# Reading a Binder Interface, One Mutation at a Time

## The starting design and how it sits

Our target is a DUF2922 domain-containing protein from Peptostreptococcus; DUF means "domain of unknown function". Our binder is a small helical protein of 83 residues. Everything I describe, poses and rankings alike, comes out of computation; nobody has yet tested any of these effects at the bench, so treat them as model predictions.

Target sequence: MTKEKYLVFYFKNEDKVQTSMTLHRVREDVSEANVKAVMDLMVEKKALIVKGKPIVEAVSARLVDTSIEAMDLIIE

Starting design: EEEDFEFEFENPEAVAELILEKVKSEGGEIVREVAREMREEGLPDSEVEEIVKAVESGDVKALAKSPGFKKFAKLFLSALVQA

Predicted starting complex, target first:
Amino acid sequence: MTKEKYLVFYFKNEDKVQTSMTLHRVREDVSEANVKAVMDLMVEKKALIVKGKPIVEAVSARLVDTSIEAMDLIIE
Amino acid sequence: EEEDFEFEFENPEAVAELILEKVKSEGGEIVREVAREMREEGLPDSEVEEIVKAVESGDVKALAKSPGFKKFAKLFLSALVQA
Repeated sequence: MTKEKYLVFYFKNEDKVQTSMTLHRVREDVSEANVKAVMDLMVEKKALIVKGKPIVEAVSARLVDTSIEAMDLIIE
Repeated sequence: EEEDFEFEFENPEAVAELILEKVKSEGGEIVREVAREMREEGLPDSEVEEIVKAVESGDVKALAKSPGFKKFAKLFLSALVQA
């Protein structure tokens, strides 16, 4: 069975206020190109509003492995 | 698995528009897969069916207001990054 991970998107609005969005049920075949494309599309569509202003910048994404409780953490 | 509330700042109608555009361009197979995943997580069939019907009708407001929309949207976006 494939381990499920989560992916955290980080965005900023025009006032540089940061927000995040978490996606669940992410498996190991995540593409950096697809991640960037999805984040860029969210900025284009103004999908998130932070402090009354839509996001304007895709800052970064983090892929997090939920198996870290095993004490030999898997770092991306 | 825990629920985070980062999604509170989203514009749900904009997300619904995004989803409907991707469904139109890529087809409905992602929607069926996400619907299956929603049922696996224990969401009622009525909530899943409401989402599917809103997508099939292309109704942005109905989709954005659906009780299961946040879960649907997150799973849909997750499927998009895993192409």

Let me walk you around the modelled complex. The binder's helix 1 lies over a target helix, where binder L18 packs against the target's L41, M42 and K45. Beside it, binder A14 also touches K45, E21 forms a salt bridge with it, and V15 and N11 meet the target's A47.

The binder's helix 5 covers a greasy patch. There, L77 packs on the target's M21 and L23, L80 on V38, and V81 on L7, V35 and V38. V81 also pairs backbone to backbone with the target's S31. Binder F7 adds another contact to M21.

The third region is charged. Binder E37, E40 and E41, all on helix 2, face the target's R25 and R27, while binder S78 and Q82 hydrogen-bond to the backbone of that same loop.

Each mutant starts from the working design, meaning the best one so far, and replaces it only if it ranks higher.

## The greasy patch, the helix contact and the arginine loop

The opening mutant carries F9L, E41Q and K74Y. It ranks lower than the starting design, which remains the working design. On helix 5, Y74 reaches the target's M21 and L23, where K74 packs on M21 alone. On helix 2, however, Q41 loses the salt bridge to the target's R25, and binder E37, E40 and L75 lose their R25 contacts too. L9 merely grazes A47. Glutamine has no charge to offer an arginine, which may be part of the cost, though the three mutations are not separated.

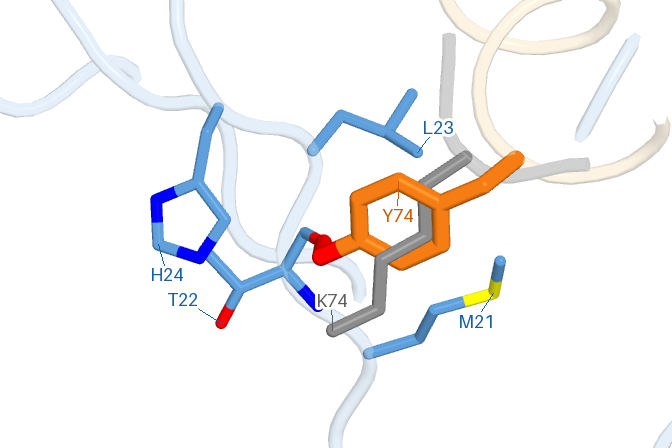
Close-up of K74Y near the target's M21, T22, L23 and H24, with the old side chain gray, the new one orange and the target's residues blue. The close-ups each come from a single predicted structure, whose polar contacts are dashed; the text counts only contacts that most of the models share.

Now E2D with L18H. This pair is computed to be unfavorable, and the working design stands. L18 sits in the middle of helix 1 and packs on the target's L41, M42 and K45; H18 keeps only L41. Position 2 has no steady contact with either side chain. A likely reason is that histidine, being more polar, suits this largely greasy spot less well than leucine.

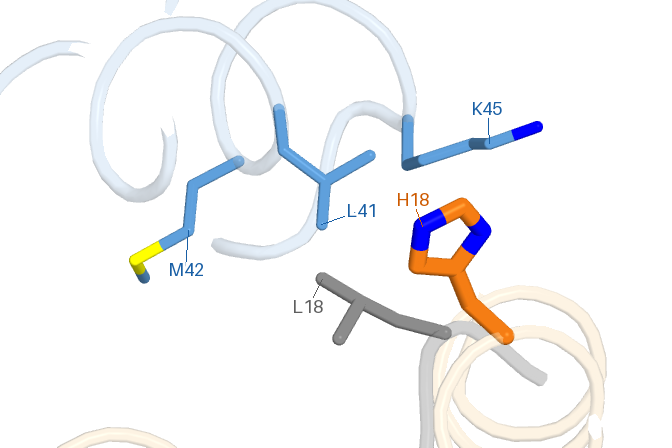
Close-up of L18H, with the target's L41, M42 and K45.

The next mutant combines F7E, N11Q and Q82H, and it is predicted to boost binding. It becomes the working design. In the binder's N-terminal loop, E7 gives up F7's packing on the target's M21. Q11 trades a backbone pairing with A47 for a side-chain hydrogen bond to the backbone of K46, plus packing on I49. Near the C-terminus, H82 packs on the target's V26, R27, D29 and V30, where Q82 packed on V26 only. It still bonds to R27's backbone, and its own backbone now bonds to N34. The broader contact at 82 may outweigh the loss at 7, but the mutations arrive together.

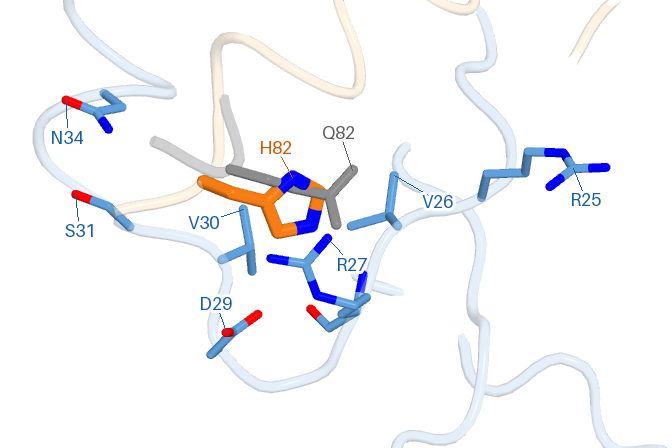
Close-up of Q82H beside the target's R25, V26, R27, D29, V30, S31 and N34.

## Helix 1 against the lysines and the loop after them

Here we have A14W and E37R. This mutant ranks far lower, so the working design is kept. On helix 1, W14 packs on the target's K45 and K46, so it does find partners. On helix 2, E37 had packed on the target's R25; R37 instead sits near R27 with the same positive charge. Binder Q11, K74 and L75 also lose contacts. Repulsion between like charges is a plausible contributor, but the bulky tryptophan changes at the same time and the two can't be untangled.

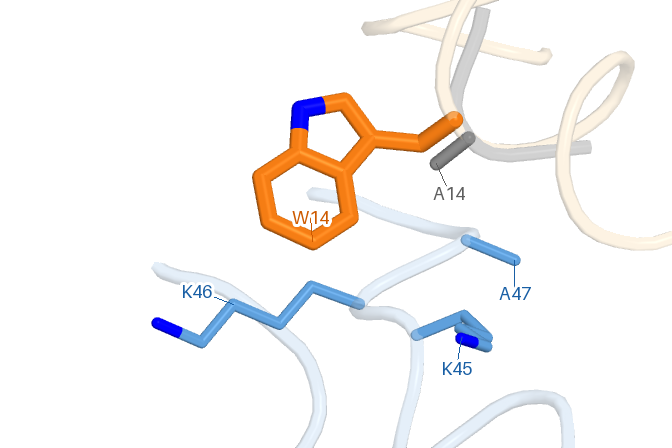
Close-up of A14W, with the target's K45, K46 and A47.

One turn of thought further along the same helix, we try V15M together with A83P. The pair is computed to be favorable and is carried forward. V15 packs on the target's A47; the longer M15 covers A47 and L48. At the binder's C-terminal end, A83 only brushes the target's D29, S31 and N34, while P83 packs on D29 and S31. Binder L77 also picks up M42, although Q11 drops its bond to K46's backbone. More nonpolar surface at both positions is a reasonable explanation, without telling us which one matters more.

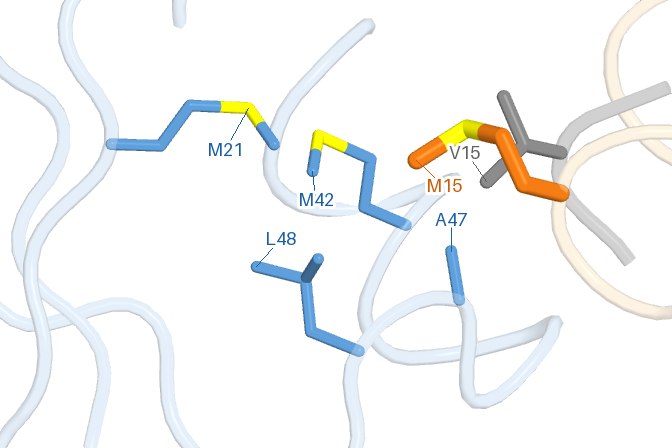
Close-up of V15M, with the target's M21, M42, A47 and L48.

## The methionine patch and the N-terminal strand

Back to helix 5, with E2P and L77D. The result is a large drop: this mutant ranks far lower and is set aside. L77 packs on the target's M21, L23 and M42, all nonpolar. With D77 the model no longer settles on a trustworthy pose, so there are no new contacts to interpret. Putting a negative charge where leucine met greasy side chains is the likely problem, since position 2 has no steady contact in the working design.

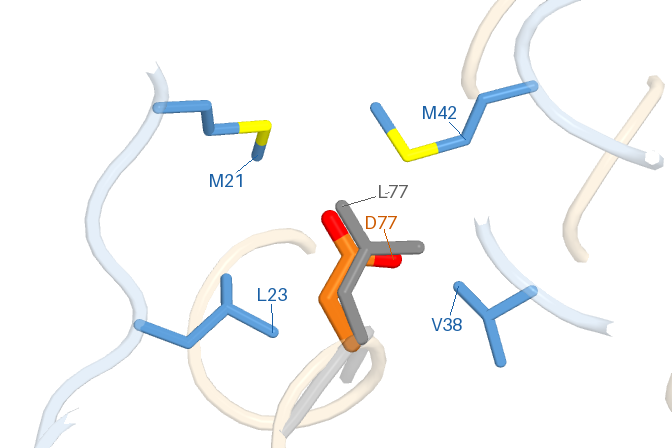
Close-up of L77D, with the target's M21, L23, V38 and M42.

E10Q and S25K come next, and this mutant ranks level with the working design, which therefore stays. In the N-terminal loop, E10 packs on the target's I49, a contact Q10 doesn't hold steadily. Position 25, on helix 1, touches nothing before or after. The lost I49 contact appears to carry little weight here.

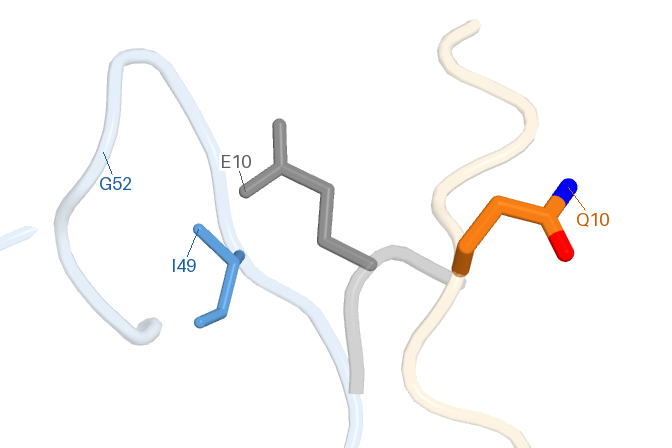
Close-up of E10Q, with the target's I49 and G52.

The following mutant pairs F5L with L77F. Predicted binding is essentially unchanged, and we keep what we have. On strand 1, F5 packs on the target's K51; L5 instead makes a backbone hydrogen bond to T19. On helix 5, F77 keeps L23 and M42, gives up M21 and adds V38. Binder E6 now reaches M21 and T22, and E7 reaches V50. Phenylalanine is still nonpolar, which may be why the patch accepts it in this combination.

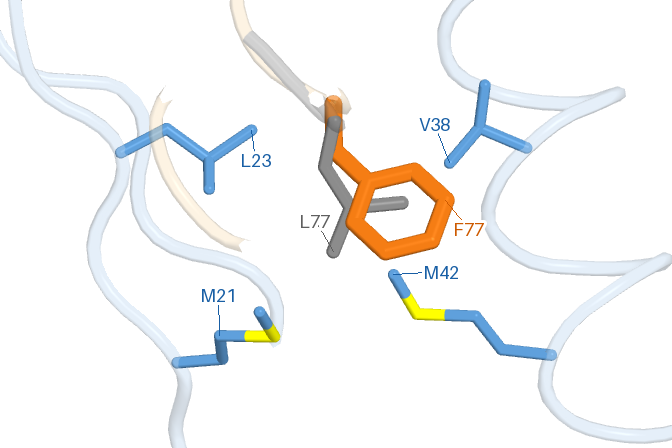
Close-up of L77F, with the target's M21, L23, V38 and M42.

Next up are A14G, E37M and V55A. They rank on a par with the working design and are not adopted. G14 grazes the target's K45, K46 and A47 just as A14 does. M37 still packs on R25, so this contact doesn't depend on a negative charge. Position 55, on helix 3, has no steady contact in either form. With the contacts so similar, a flat result is unsurprising.

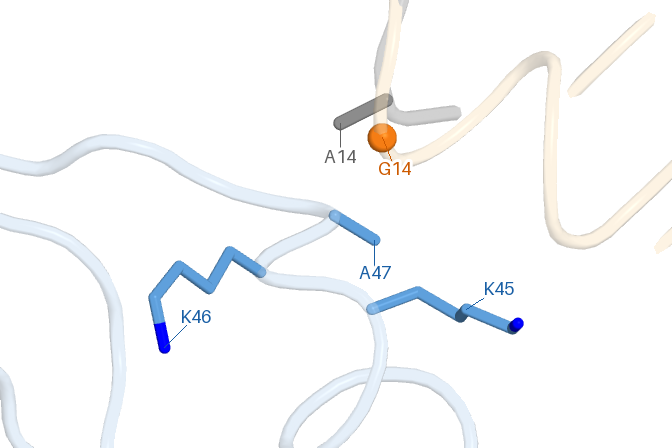
Close-up of A14G, with the target's K45, K46 and A47.

On the strand side again, we look at F5Y and E8Q. This mutant makes no real difference to the ranking, and the working design holds. F5's packing on the target's K51 gives way to a light touch on T19 from Y5. Meanwhile Q8 pairs backbone to backbone with I49, which E8 only grazes. One contact weakens as another forms, so a rough balance is possible.

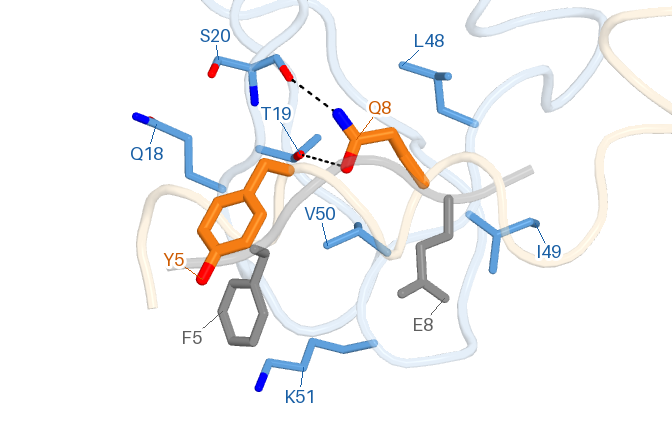
Close-up of E8Q and F5Y, with the target's Q18, T19, S20, L48, I49, V50 and K51.

## The valine contact and the C-terminal end

Consider M15V, V81A and P83A. Together they are predicted to diminish binding strongly, and the working design is retained. V81, on helix 5, packs on the target's L7, V30, V35 and V38. A81 loses all of that packing and keeps only the backbone pairing with S31. V15 no longer packs on L48, and A83 barely meets N34. Alanine is smaller than valine and fills less of a nonpolar patch, a sensible partial reason, though all three positions shrink at once.

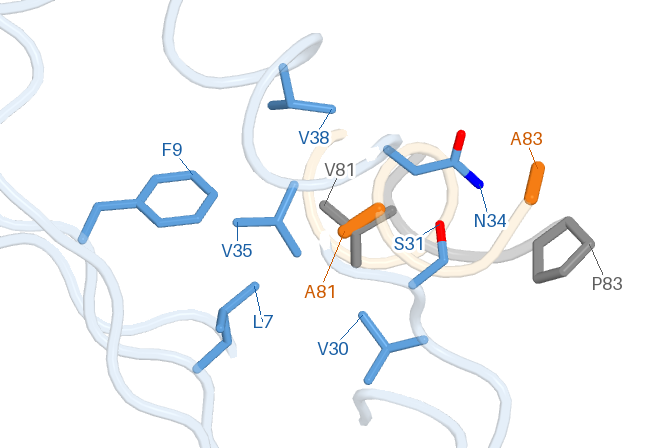
Close-up of V81A and P83A, with the target's L7, F9, V30, S31, N34, V35 and V38.

Staying near that end, E7Q, L80F and P83D go in together. The mutant ranks lower and isn't carried forward. In the loop, Q7 packs on the target's V50 instead of M21. On helix 5, F80 only skims N34 and V38, where L80 packs properly on V38. D83 replaces P83's packing with a negative charge close to the target's D29. That repulsion may hurt, but the weakened contact at 80 is an equally open possibility.

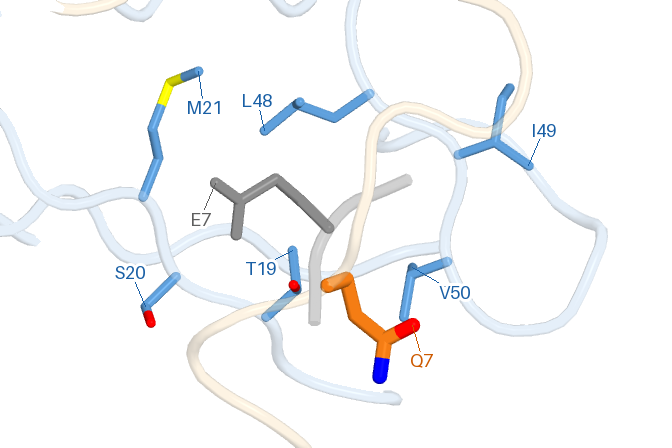
Close-up of E7Q, with the target's T19, S20, M21, L48, I49 and V50.

## The N-terminal loop and its neighbors

Now E2P, E10Q and E37L. This mutant ranks about even with the working design, which we keep. Q10 packs on the target's I49, as E10 does. L37 packs on R25, as E37 does, and position 2 remains without a steady contact. The contacts barely move, and neither does the ranking.

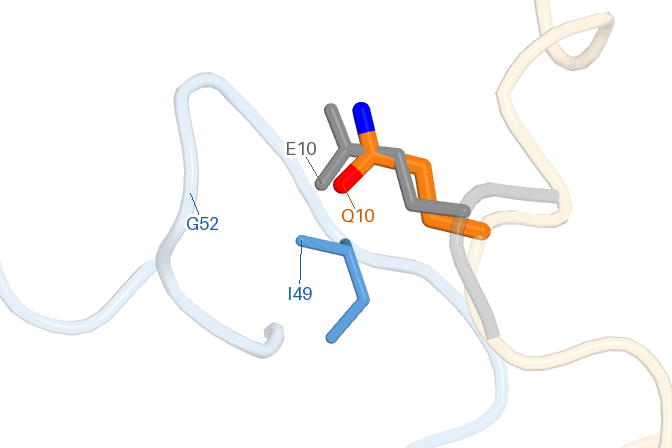
Close-up of E10Q, with the target's I49 and G52.

With E1S, E10Q and A14G, the mutant ranks higher and becomes the new working design. Yet the contacts offer no clear reason. Position 1 touches nothing steadily, Q10 only skims the target's I49, and G14 brushes K45, K46 and A47 just as A14 did. E10Q and A14G each appeared earlier in mutants that ranked level, so the gain can't be pinned on any one mutation.

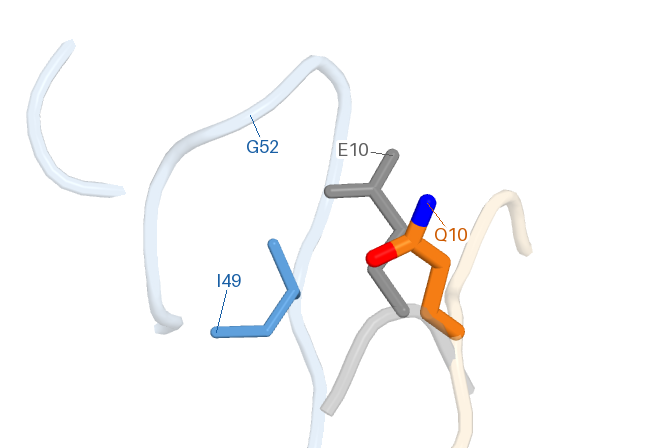
Close-up of E10Q, with the target's I49 and G52.

## Helix 5 and the arginine loop, revisited

We turn to E21L, K74R and P83L. Predicted binding stays about where it was, and the working design is unchanged. On helix 1, L21 loses the salt bridge to the target's K45 and only grazes L41 and K45. R74 packs on M21 but not L23, and L83 gives up D29 and S31 for a light touch on N34. Binder V81 and S78 also lose hydrogen bonds, partly offset by a new one from V81's backbone to N34. The model seems to tolerate these losses, and the contacts don't show why.

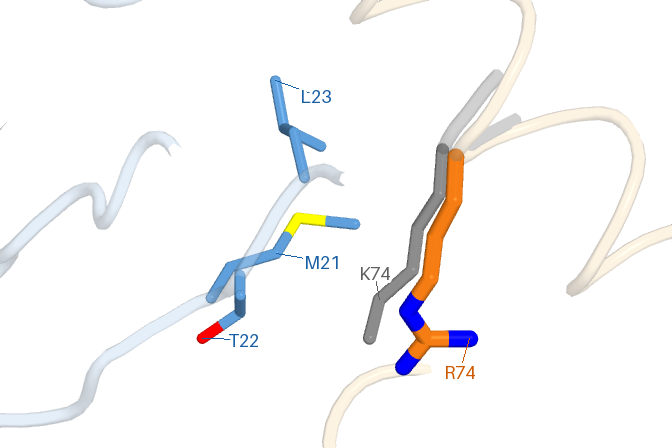
Close-up of K74R, with the target's M21, T22 and L23.

Another combination is E7I, E37A and S78T. It ranks neither higher nor lower to any meaningful degree, so it isn't adopted. E7 has backbone hydrogen bonds to the target's T19 and S20 and packs on M21; I7 just brushes I49, V50 and K51. A37 barely touches R25. On helix 5, T78 still bonds to H24's backbone and now packs on R25 and V26. Threonine keeps serine's hydroxyl, which fits the surviving bond.

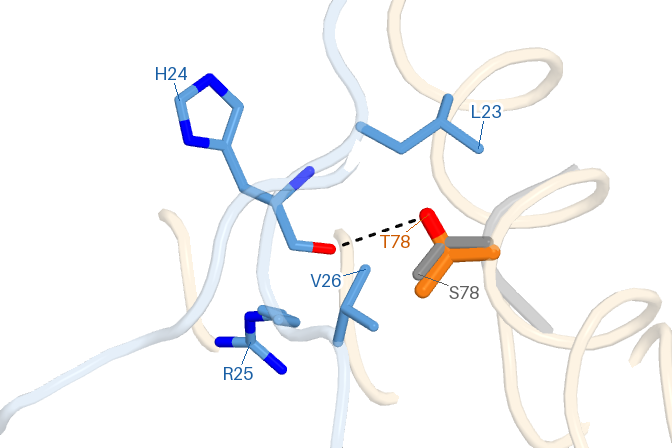
Close-up of S78T, with the target's L23, H24, R25 and V26.

At the binder's C-terminus, H82E joins P83L. This mutant is computed to be unfavorable, and the working design stays. E82 gains salt bridges to the target's K3 and R27, but it no longer packs on D29 or V30. Binder E40 and E41 lose their salt bridges to R25, and E37 lets go of it as well. L83 only grazes N34. The new charge pairs apparently don't make up for the contacts lost around them.

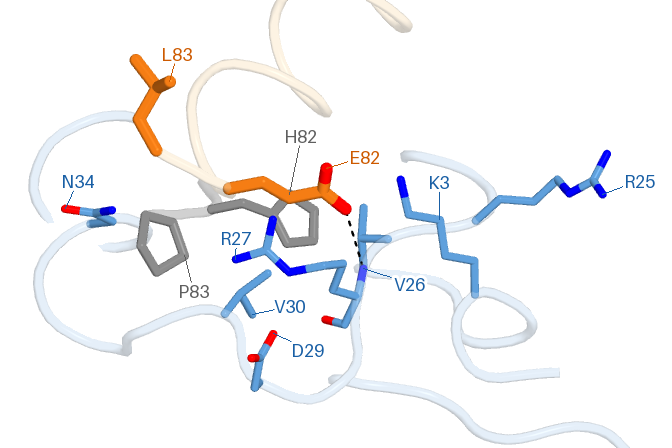
Close-up of H82E and P83L, with the target's K3, R25, V26, R27, D29, V30 and N34.

## Helix 1's outer face and the loop at 43

K24R and L43V both lie away from the target. The mutant ranks higher and is carried forward. Neither position has a steady target contact before or after, so the interface doesn't explain the gain. An effect within the binder itself is possible, but nothing here demonstrates it.

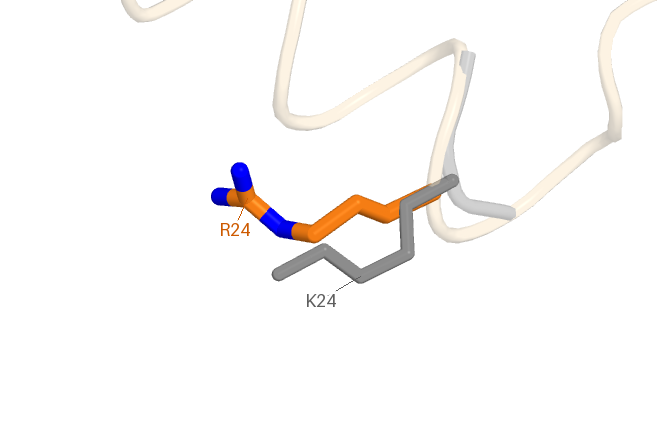
Close-up of K24R, where no target residue is close enough to be drawn.

That mutant is the overall best, and it ranks far higher than the starting design. It differs at ten positions: E1S, F7E, E10Q, N11Q, A14G, V15M, K24R, L43V, Q82H and A83P.

Final design: SEEDFEEEFQQPEGMAELILEKVRSEGGEIVREVAREMREEGVPDSEVEEIVKAVESGDVKALAKSPGFKKFAKLFLSALVHP

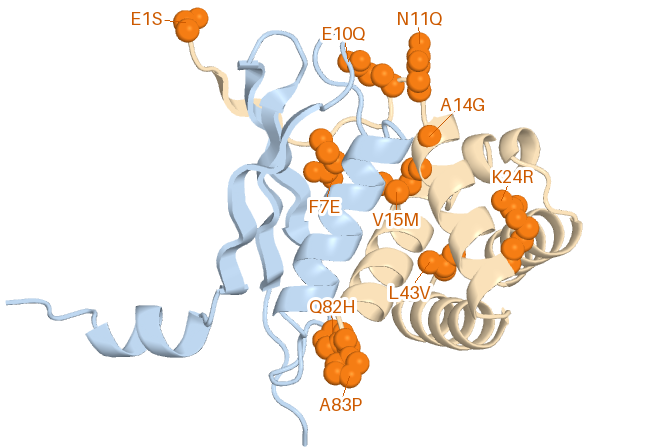
The whole final complex, with the target in pale blue, the binder in pale orange, and the side chains that differ from the start as orange spheres.

## What this target wants from a binder

The predictions favor a nonpolar core on helix 5. Position 77 wants a greasy side chain against the target's M21, L23 and M42: leucine serves, phenylalanine ranks level in its combination, and aspartate is the one to avoid. Position 81 favors valine over alanine against L7, V30, V35 and V38, although alanine was tried only alongside other changes. Leucine at 80 keeps better contact with V38 than phenylalanine does.

On helix 1, leucine at 18 is favored over histidine for meeting L41, M42 and K45. Methionine at 15 reaches both A47 and L48. Position 14 accepts alanine or glycine, while tryptophan appears only in a poorly ranked pair.

Around the target's R25 and R27, the predictions lean toward keeping the acids at 40 and 41. Position 37 is more forgiving: methionine, leucine and alanine all appear in mutants that rank level, so the caution there is against positive charge. Histidine at 82 looks better than glutamine or glutamate, and proline at 83 makes good contact with D29 and S31. Both of those preferences come from combined mutations.

The N-terminal strand and loop are looser. Positions 5 and 10 accept several side chains, and the evidence at 7 is mixed. Finally, some predicted gains come with no visible change at the interface, so a contact map is a guide to this target, not a full account of it.